The target is a DUF1827 domain-containing protein from Ligilactobacillus, or possibly one domain of it. Its site lies mostly on β-strands, where aliphatic side chains sit among lysines and glutamates.

Target sequence: MIQRELIASPVHFIKVYTLGNSKVVYKKKHDFSEIVISNKIRPITQKEIDFVKTKLLADKAADATVTAQGNLVEINLEN

The binder is a 115-residue nanobody, starting as: QLQLVESGGGLVQAGGSMRLSCAASRNFDILKIGWHRQAPGKQRELVAKILEGFIVYADSVKGRFTISRDNTKNTVYLQMNSLKVEDTAVYYCAAELYTTVDMYWGQGTQVTVSS

In silico complex, binder last:
Amino acid sequence: MIQRELIASPVHFIKVYTLGNSKVVYKKKHDFSEIVISNKIRPITQKEIDFVKTKLLADKAADATVTAQGNLVEINLEN
Amino acid sequence: QLQLVESGGGLVQAGGSMRLSCAASRNFDILKIGWHRQAPGKQRELVAKILEGFIVYADSVKGRFTISRDNTKNTVYLQMNSLKVEDTAVYYCAAELYTTVDMYWGQGTQVTVSS
Repeated sequence: MIQRELIASPVHFIKVYTLGNSKVVYKKKHDFSEIVISNKIRPITQKEIDFVKTKLLADKAADATVTAQGNLVEINLEN
Repeated sequence: QLQLVESGGGLVQAGGSMRLSCAASRNFDILKIGWHRQAPGKQRELVAKILEGFIVYADSVKGRFTISRDNTKNTVYLQMNSLKVEDTAVYYCAAELYTTVDMYWGQGTQVTVSS
């Protein structure tokens, strides 16, 4: 059995966006992506969730896990 | 470097109450802060957090636990009421900054609920 050593090249960033009245925090690390959508005055819409997933995660959007709680949405993608 | 120090754990009878505290070493711009727990033989799970100023609870603790934050003291609290044997676990304070990708974890505090 040959075990290949994984050479970690940490590709990571932190970006903050405004989408209408909503705030979007996007963090990418080599082993996960985390997106937080929040709005102080109203619930996050499904359109906003879908737009953010597609724009920021592109072809991996379908693999992401979405947890929505009214004014707060978390989107997580592992590996 | 952010350091988190938990306190307040111990032994309590079922139906009782306990308050945990988590003191942060600095006044950083925190994205999320809260509590996770790990029962013997189980995966670590979220209990409660404050994320972008919004509070999120695990379903198993809603209505019994209350998370709060005192920014003037860089401290977050977990008030646990109506405790059940199933709440027995090591409770960890955890935080994530806007400026970092890694979570910071405290040392953990044991909570034991006896019947």

Every structure here is computed, and every statement about binding comes from a prediction for that interface rather than a measurement. Residues are numbered sequentially along each chain, not by an antibody scheme. Each round makes substitutions in the working design, the best binder so far, and only improvements are carried forward.

In round 1, Y98M+T100Q+D102S makes the nanobody a poorer predicted binder than the starting design. In CDR3, Met98 keeps the contact with target Val25 but lacks the hydroxyl of Tyr98, and the hydrogen bond to target Lys23 is lost. That loss is the likeliest cause, since binder position 100 keeps its backbone hydrogen bond to target Lys27 and binder position 102 has no stable partner either way.

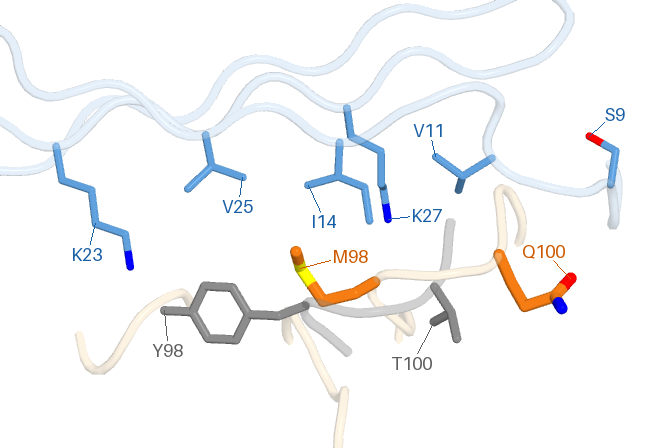
Y98M+T100Q near target Lys23, Val25 and Lys27, with old side chains gray, new ones orange and target residues blue. Each close-up shows one of several predicted models, with close polar atoms joined by dashes; some don't hold up in repeat predictions, and the text doesn't count them.

The F54Y variant of round 2 is predicted to bind far less tightly than the working design. Phe54, in CDR2, rests against target Ser38, Asn71 and Leu72, whereas the variant cannot be placed reliably on the target. The only addition is a hydroxyl, which suggests that the site lacks room or a suitable partner for it.

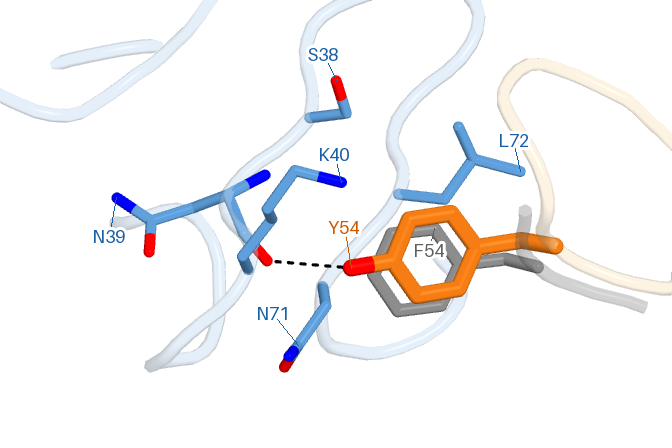
F54Y beside target Ser38, Asn71 and Leu72.

With L51F+T100F+V101D, in round 3, the binder is expected to bind far less avidly. Leu51 of CDR2 lies against target Val36, Leu72 and Glu74, and Val101 of CDR3 against target Ile14 and Lys29. No dependable complex emerges for the variant. Bulky rings and a carboxylate beside a hydrocarbon surface are plausible liabilities, but their effects cannot be separated.

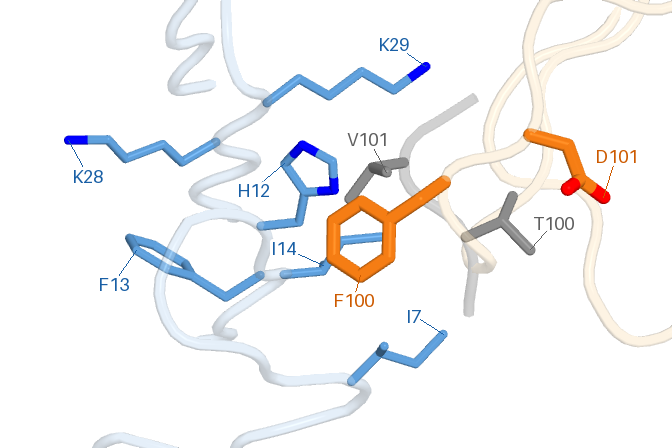
T100F+V101D near target Ile7, Ile14 and Lys29.

Round 4 brings F54M+D102N, and the modelled grip worsens. Binder Met54 still reaches target Asn71 and Leu72 but no longer Ser38, while binder position 102 remains unengaged. A flexible thioether probably covers this surface less well than a flat ring.

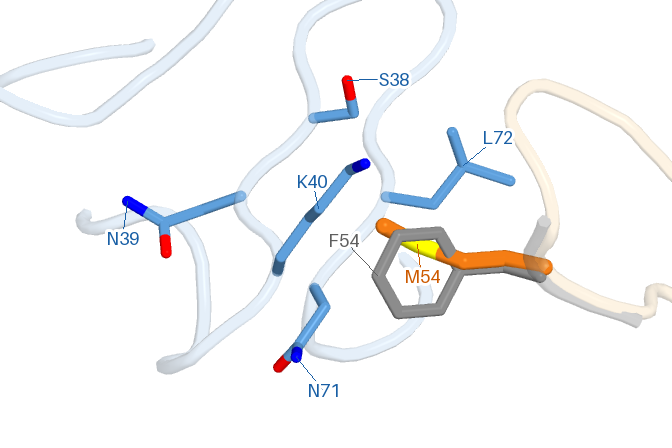
F54M beside target Ser38, Asn71 and Leu72.

After F28Y+K32R+E96S, in round 5, the predicted affinity is higher, and this becomes the working design. In CDR1, position 28 stays out of the interface and Arg32 preserves the salt bridge to target Glu34. In CDR3, Ser96 gives up the packing and salt bridge that Glu96 made with target Lys27, but also removes a negative charge near target Glu34. The contacts show a trade without identifying the source of the gain.

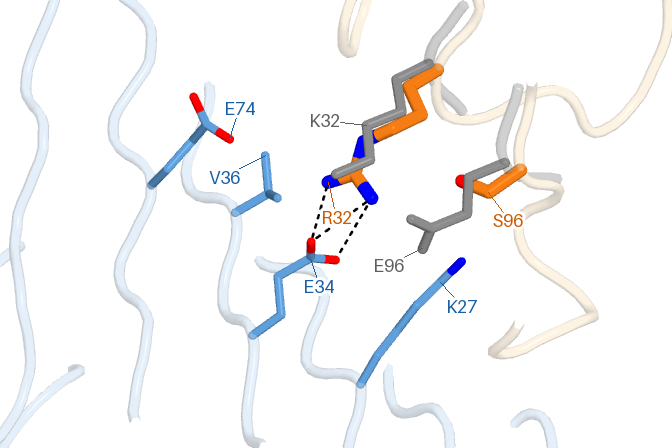
K32R+E96S near target Lys27, Glu34 and Glu74.

Relative to this new working design, R32Y+Y98Q+V101L gives a poorer predicted binder in round 6. Binder Tyr32 cannot keep the salt bridge to target Glu34, and binder Leu31 loses touch with target Lys27. Binder Gln98 still hydrogen-bonds to target Lys23, and binder Leu101 adds contact with target His12 and Lys27. The extra packing apparently fails to offset the losses in CDR1.

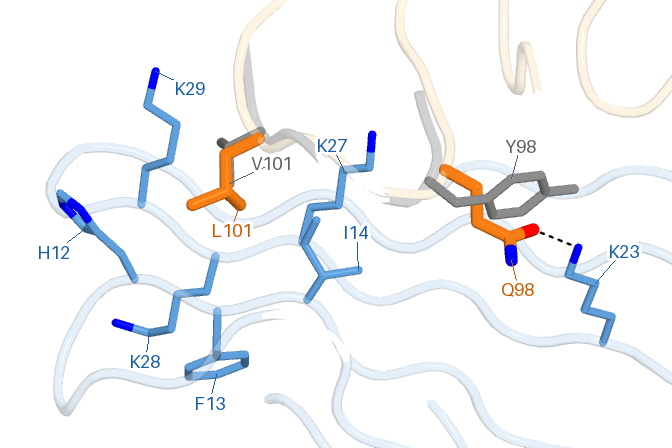
Y98Q+V101L among target His12, Ile14, Lys23 and Lys29.

In round 7, the L51I+T100S+M103R variant is computed to bind about as tightly as the working design and is not kept. Binder Ile51 and Ser100 reproduce their predecessors' contacts. Arg103, at a previously idle CDR3 position, forms a salt bridge with target Glu34, while binder Tyr98 parts from target Lys23. Gain and loss may cancel.

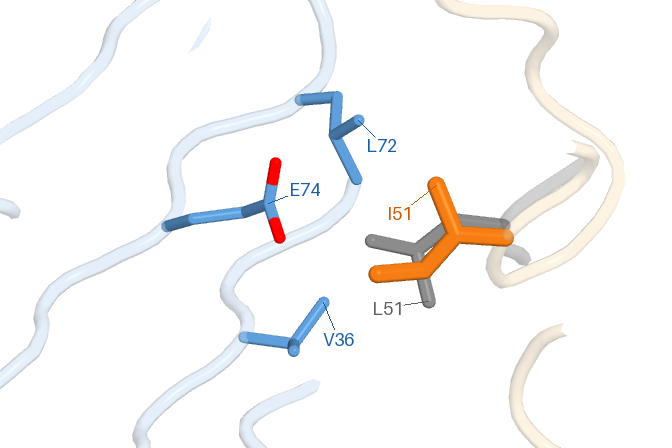
L51I beside target Val36, Leu72 and Glu74.

The binder with R32V+L51V+F54M, in round 8, is expected to bind far less avidly. Each substitution gives something up: Val32 the salt bridge to target Glu34, Val51 the contact with target Glu74, and Met54 the contact with target Ser38. Smaller side chains seem to leave both CDR1 and CDR2 short of their partners.

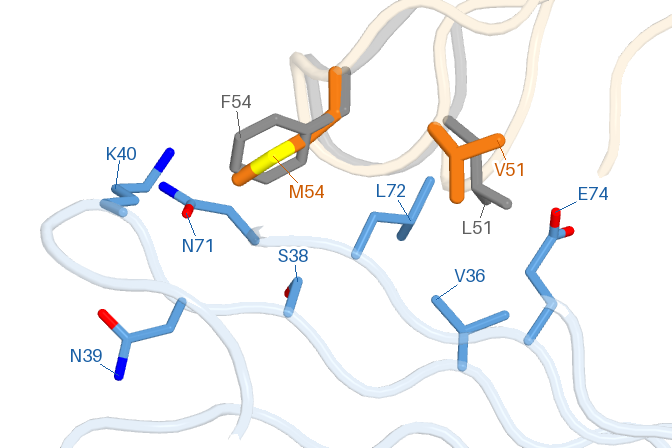
L51V+F54M near target Val36, Ser38, Leu72 and Glu74.

With E52Q+T99V, in round 9, the predicted grip is much worse. Glu52 of CDR2 lies against target Lys23 and Ser38 and pairs its charge with the lysine, whereas Thr99 of CDR3 only grazes target Ile14. The variant has no trustworthy placement, so the cause is uncertain, but neutralizing the glutamate is the stronger suspect.

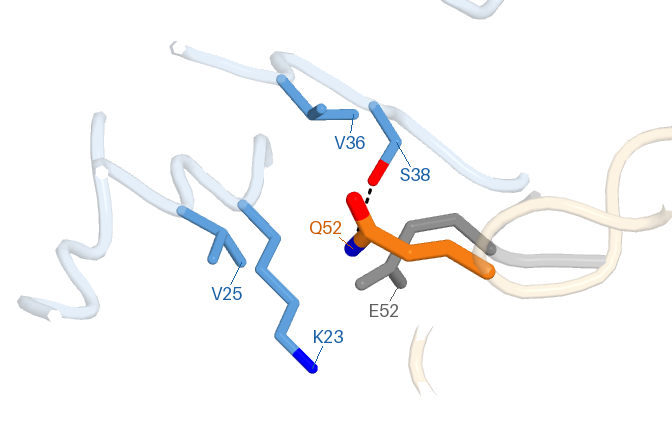
E52Q near target Lys23, Val25 and Ser38.

After F54R+D102T, in round 10, the computed affinity is far lower. The binder exchanges the ring beside target Leu72 for a charged chain, and loses Asp102, which in the working design now forms a salt bridge with target Lys29. Either change could be costly, and there is no reliable model of the complex to distinguish them.

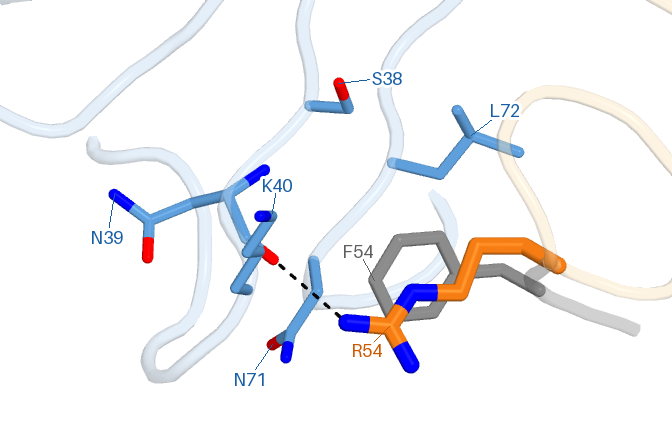
F54R near target Ser38, Lys40 and Leu72.

In round 11, R32K+L51I+V56T makes a poorer predicted binder. Binder Lys32 pairs with target Glu34 and Glu74, and Thr56 in CDR2 hydrogen-bonds to target Gln69 where valine had packed. However, binder Ile51 withdraws from target Val36, and binder Glu52 no longer lies against target Lys23. The new polar links, which must compete with water, may be worth less than the lost packing.

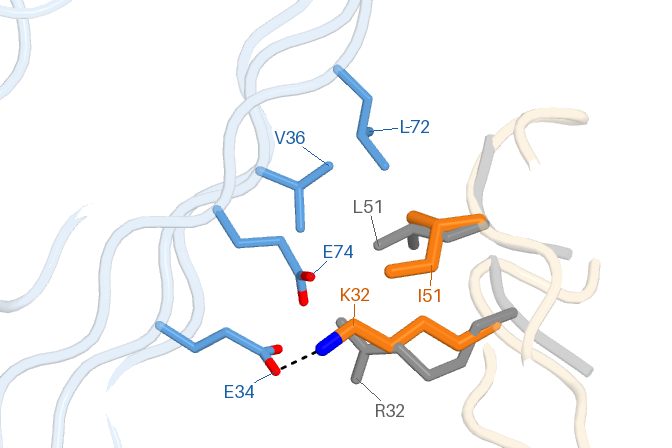
R32K+L51I near target Glu34, Val36, Leu72 and Glu74.

The L51I+S96R+D102A variant of round 12 is predicted to bind far less tightly. Binder Ile51 holds its contacts, but binder Arg96, while pairing with target Glu34, brings positive charge close to target Lys27. The nanobody shifts and picks up contacts through its Phe54 and Val101. It loses the salt bridges from its positions 32 and 102, and its Leu31 leaves target Val25 and Lys27. Disturbed charge pairing plausibly drives the rearrangement.

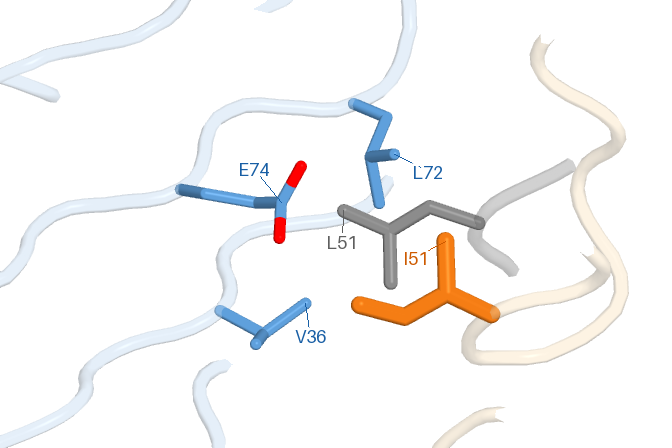
L51I with target Val36, Leu72 and Glu74.

Round 13 introduces L31I+E52D+V101W, and the binder is expected to bind far less avidly. In CDR1, Ile31 keeps target Val25 but loses target Lys27. Binder Asp52 retains the salt bridge to target Lys23, while binder Trp101 leaves target Ile14 to lie along target Lys27, Lys28 and Lys29. Lost packing may matter, though the contacts do not readily explain so large a fall.

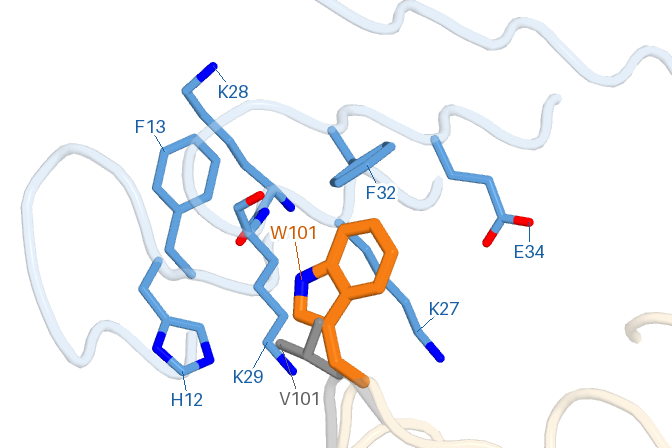
V101W near target Lys27, Lys28 and Lys29.

With V56I alone, in round 14, the modelled grip is worse. Binder Ile56 keeps target Gln69 and also reaches target Leu72, and binder Arg32 gains a salt bridge to target Glu74. These apparent gains leave the result unexplained: added contacts need not mean a better fit.

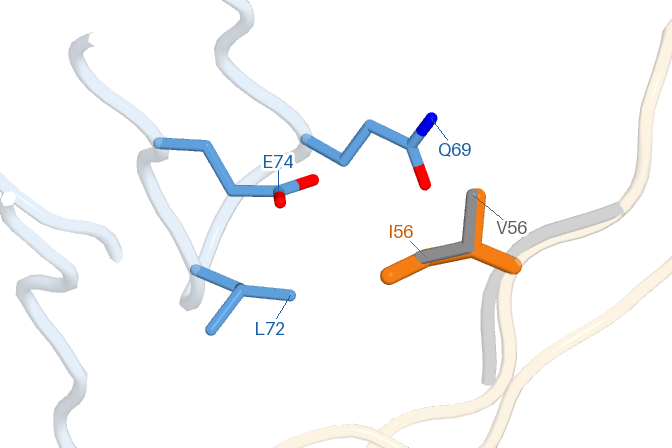
V56I beside target Gln69, Leu72 and Glu74.

After R32K+L97I, in round 15, the predicted affinity is about the same, and the working design stands. Binder Lys32 pairs with target Glu34 as arginine does. Position 97 of CDR3 hydrogen-bonds to target Lys27 through the backbone, an interaction that leucine and isoleucine both support.

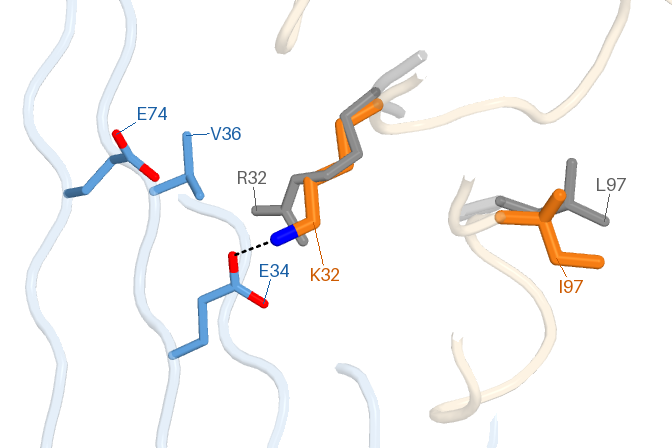
R32K+L97I with target Glu34, Val36 and Glu74.

In round 16, L31F makes a better predicted binder and is carried forward. Binder Phe31 keeps leucine's contacts with target Val25 and Lys27 and extends to target Val36. The larger ring probably covers this hydrophobic patch more fully, enough to outweigh some lost packing by binder Glu52 and Tyr98. As the sole substitution, it can be credited with the gain.

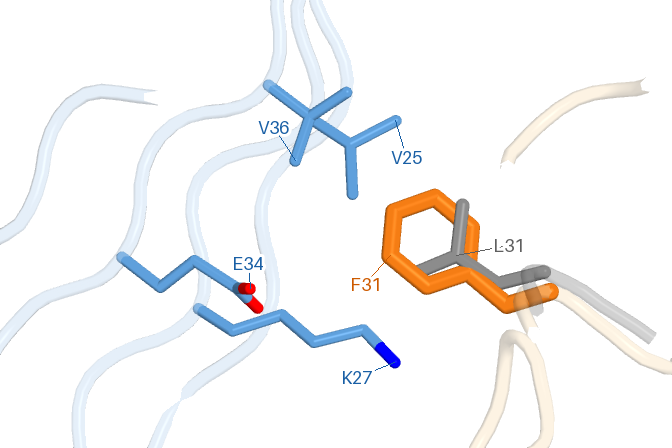
L31F beside target Val25, Lys27 and Val36.

The I55P+S96E variant of round 17 is predicted to bind more tightly and becomes the working design. In CDR2, Pro55 makes a backbone hydrogen bond to target Gln69, which Ile55 had come to touch only lightly; proline may steady the backbone there. The restored binder Glu96 pairs with target Lys27 and Lys29 despite the nearby target Glu34, while binder Asp102 releases that Lys29 and binder Phe54 loses target Ser38. Removing Glu96 also accompanied a gain in round 5, so its value may depend on its neighbours, or the companion substitutions may be responsible.

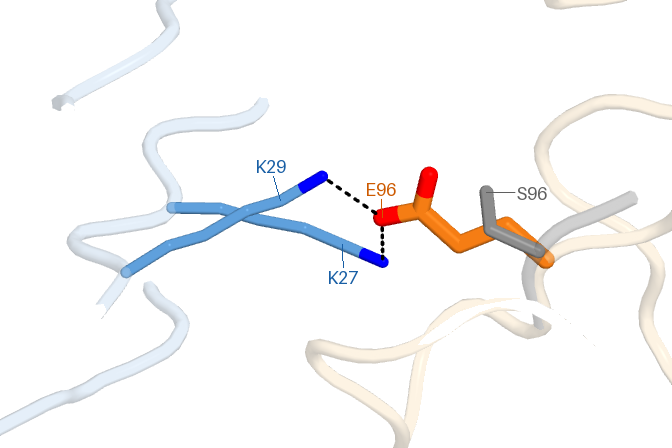
S96E beside target Lys27 and Lys29.

The binder with F31Y+L97D+T100E, in round 18, is expected to bind far less avidly. A hydroxyl is added to the ring facing target Val25 and Val36, and acids replace the CDR3 residues that make backbone hydrogen bonds to target Lys27. Stripping water from these groups could be expensive, but without a credible bound structure this remains conjecture.

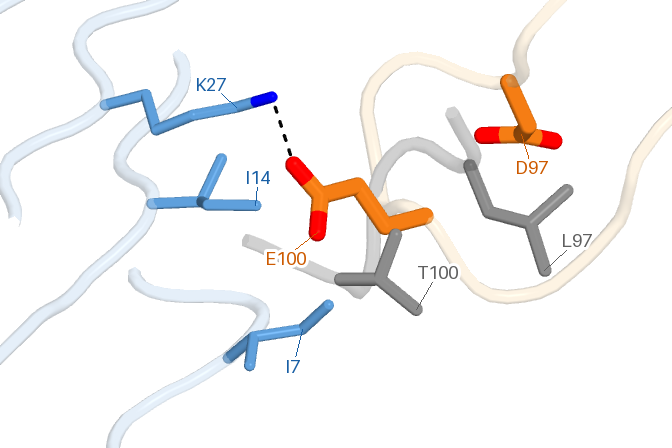
L97D+T100E near target Ile7, Ile14 and Lys27.

With F54D+E96S, in round 19, the predicted grip is much worse. Binder Asp54 scarcely reaches target Asn71 and Leu72. Binder Ser96 forfeits the salt bridges to target Lys27 and Lys29, although binder Asp102 recovers the latter. Since serine served in earlier working designs, the missing ring is probably the greater loss.

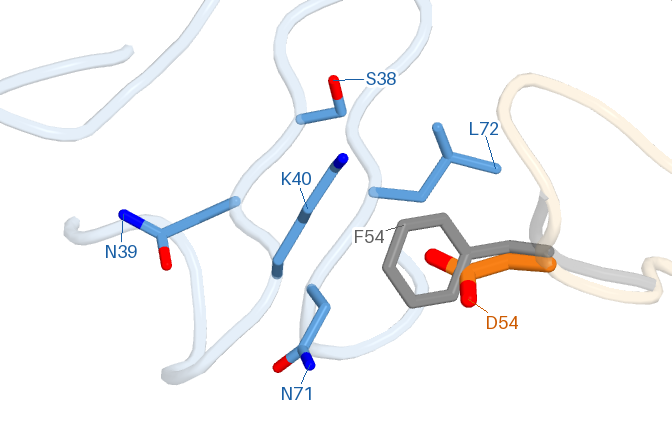
F54D beside target Ser38, Asn71 and Leu72.

The best design overall is that of round 17, with a confidently modelled interface and far better predicted binding than the start. It carries F28Y+L31F+K32R+I55P, its position 96 having returned to glutamate.

Final sequence: QLQLVESGGGLVQAGGSMRLSCAASRNYDIFRIGWHRQAPGKQRELVAKILEGFPVYADSVKGRFTISRDNTKNTVYLQMNSLKVEDTAVYYCAAELYTTVDMYWGQGTQVTVSS

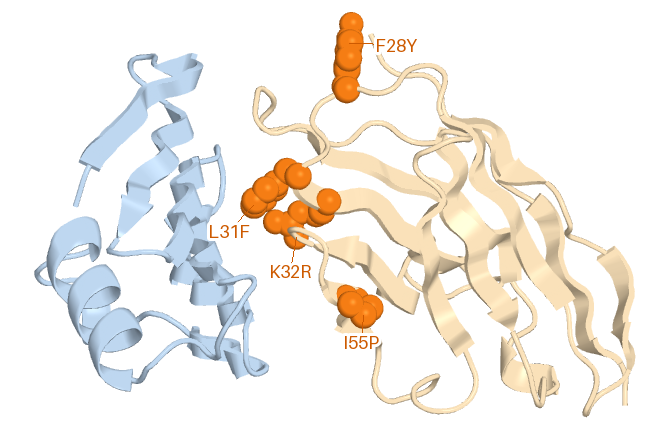
The final complex, with the target pale blue, the binder pale orange and side chains that differ from the start as orange spheres.

The predictions favor a binder that covers the target's aliphatic strand surface with well-fitted nonpolar side chains. Binder Phe31 spans target Val25, Lys27 and Val36, binder Leu51 covers target Val36, Leu72 and Glu74, and binder Phe54 meets target Asn71 and Leu72. Every variant replacing Phe54 fares worse, even with tyrosine alone. Valine is preferred to isoleucine at binder position 56, and also seems suited to position 101, beside target Ile14, although its replacements were tried only in combination.

Around this core, the favored designs match charges locally: arginine or lysine at binder position 32 for target Glu34, binder Lys49 for target Glu74, and binder Glu52 for target Lys23, supported by binder Tyr98. Binder Glu96, facing target Lys27 and Lys29, is favored together with Pro55. Binder positions 97 and 100 act through backbone hydrogen bonds and appear to tolerate conservative changes. The predictions disfavor variants that put polar groups on the nonpolar contacts, remove the charge at binder position 32 or 52, bring arginine to position 96, or add acids at 97, 100 or 101, despite the target lysines nearby.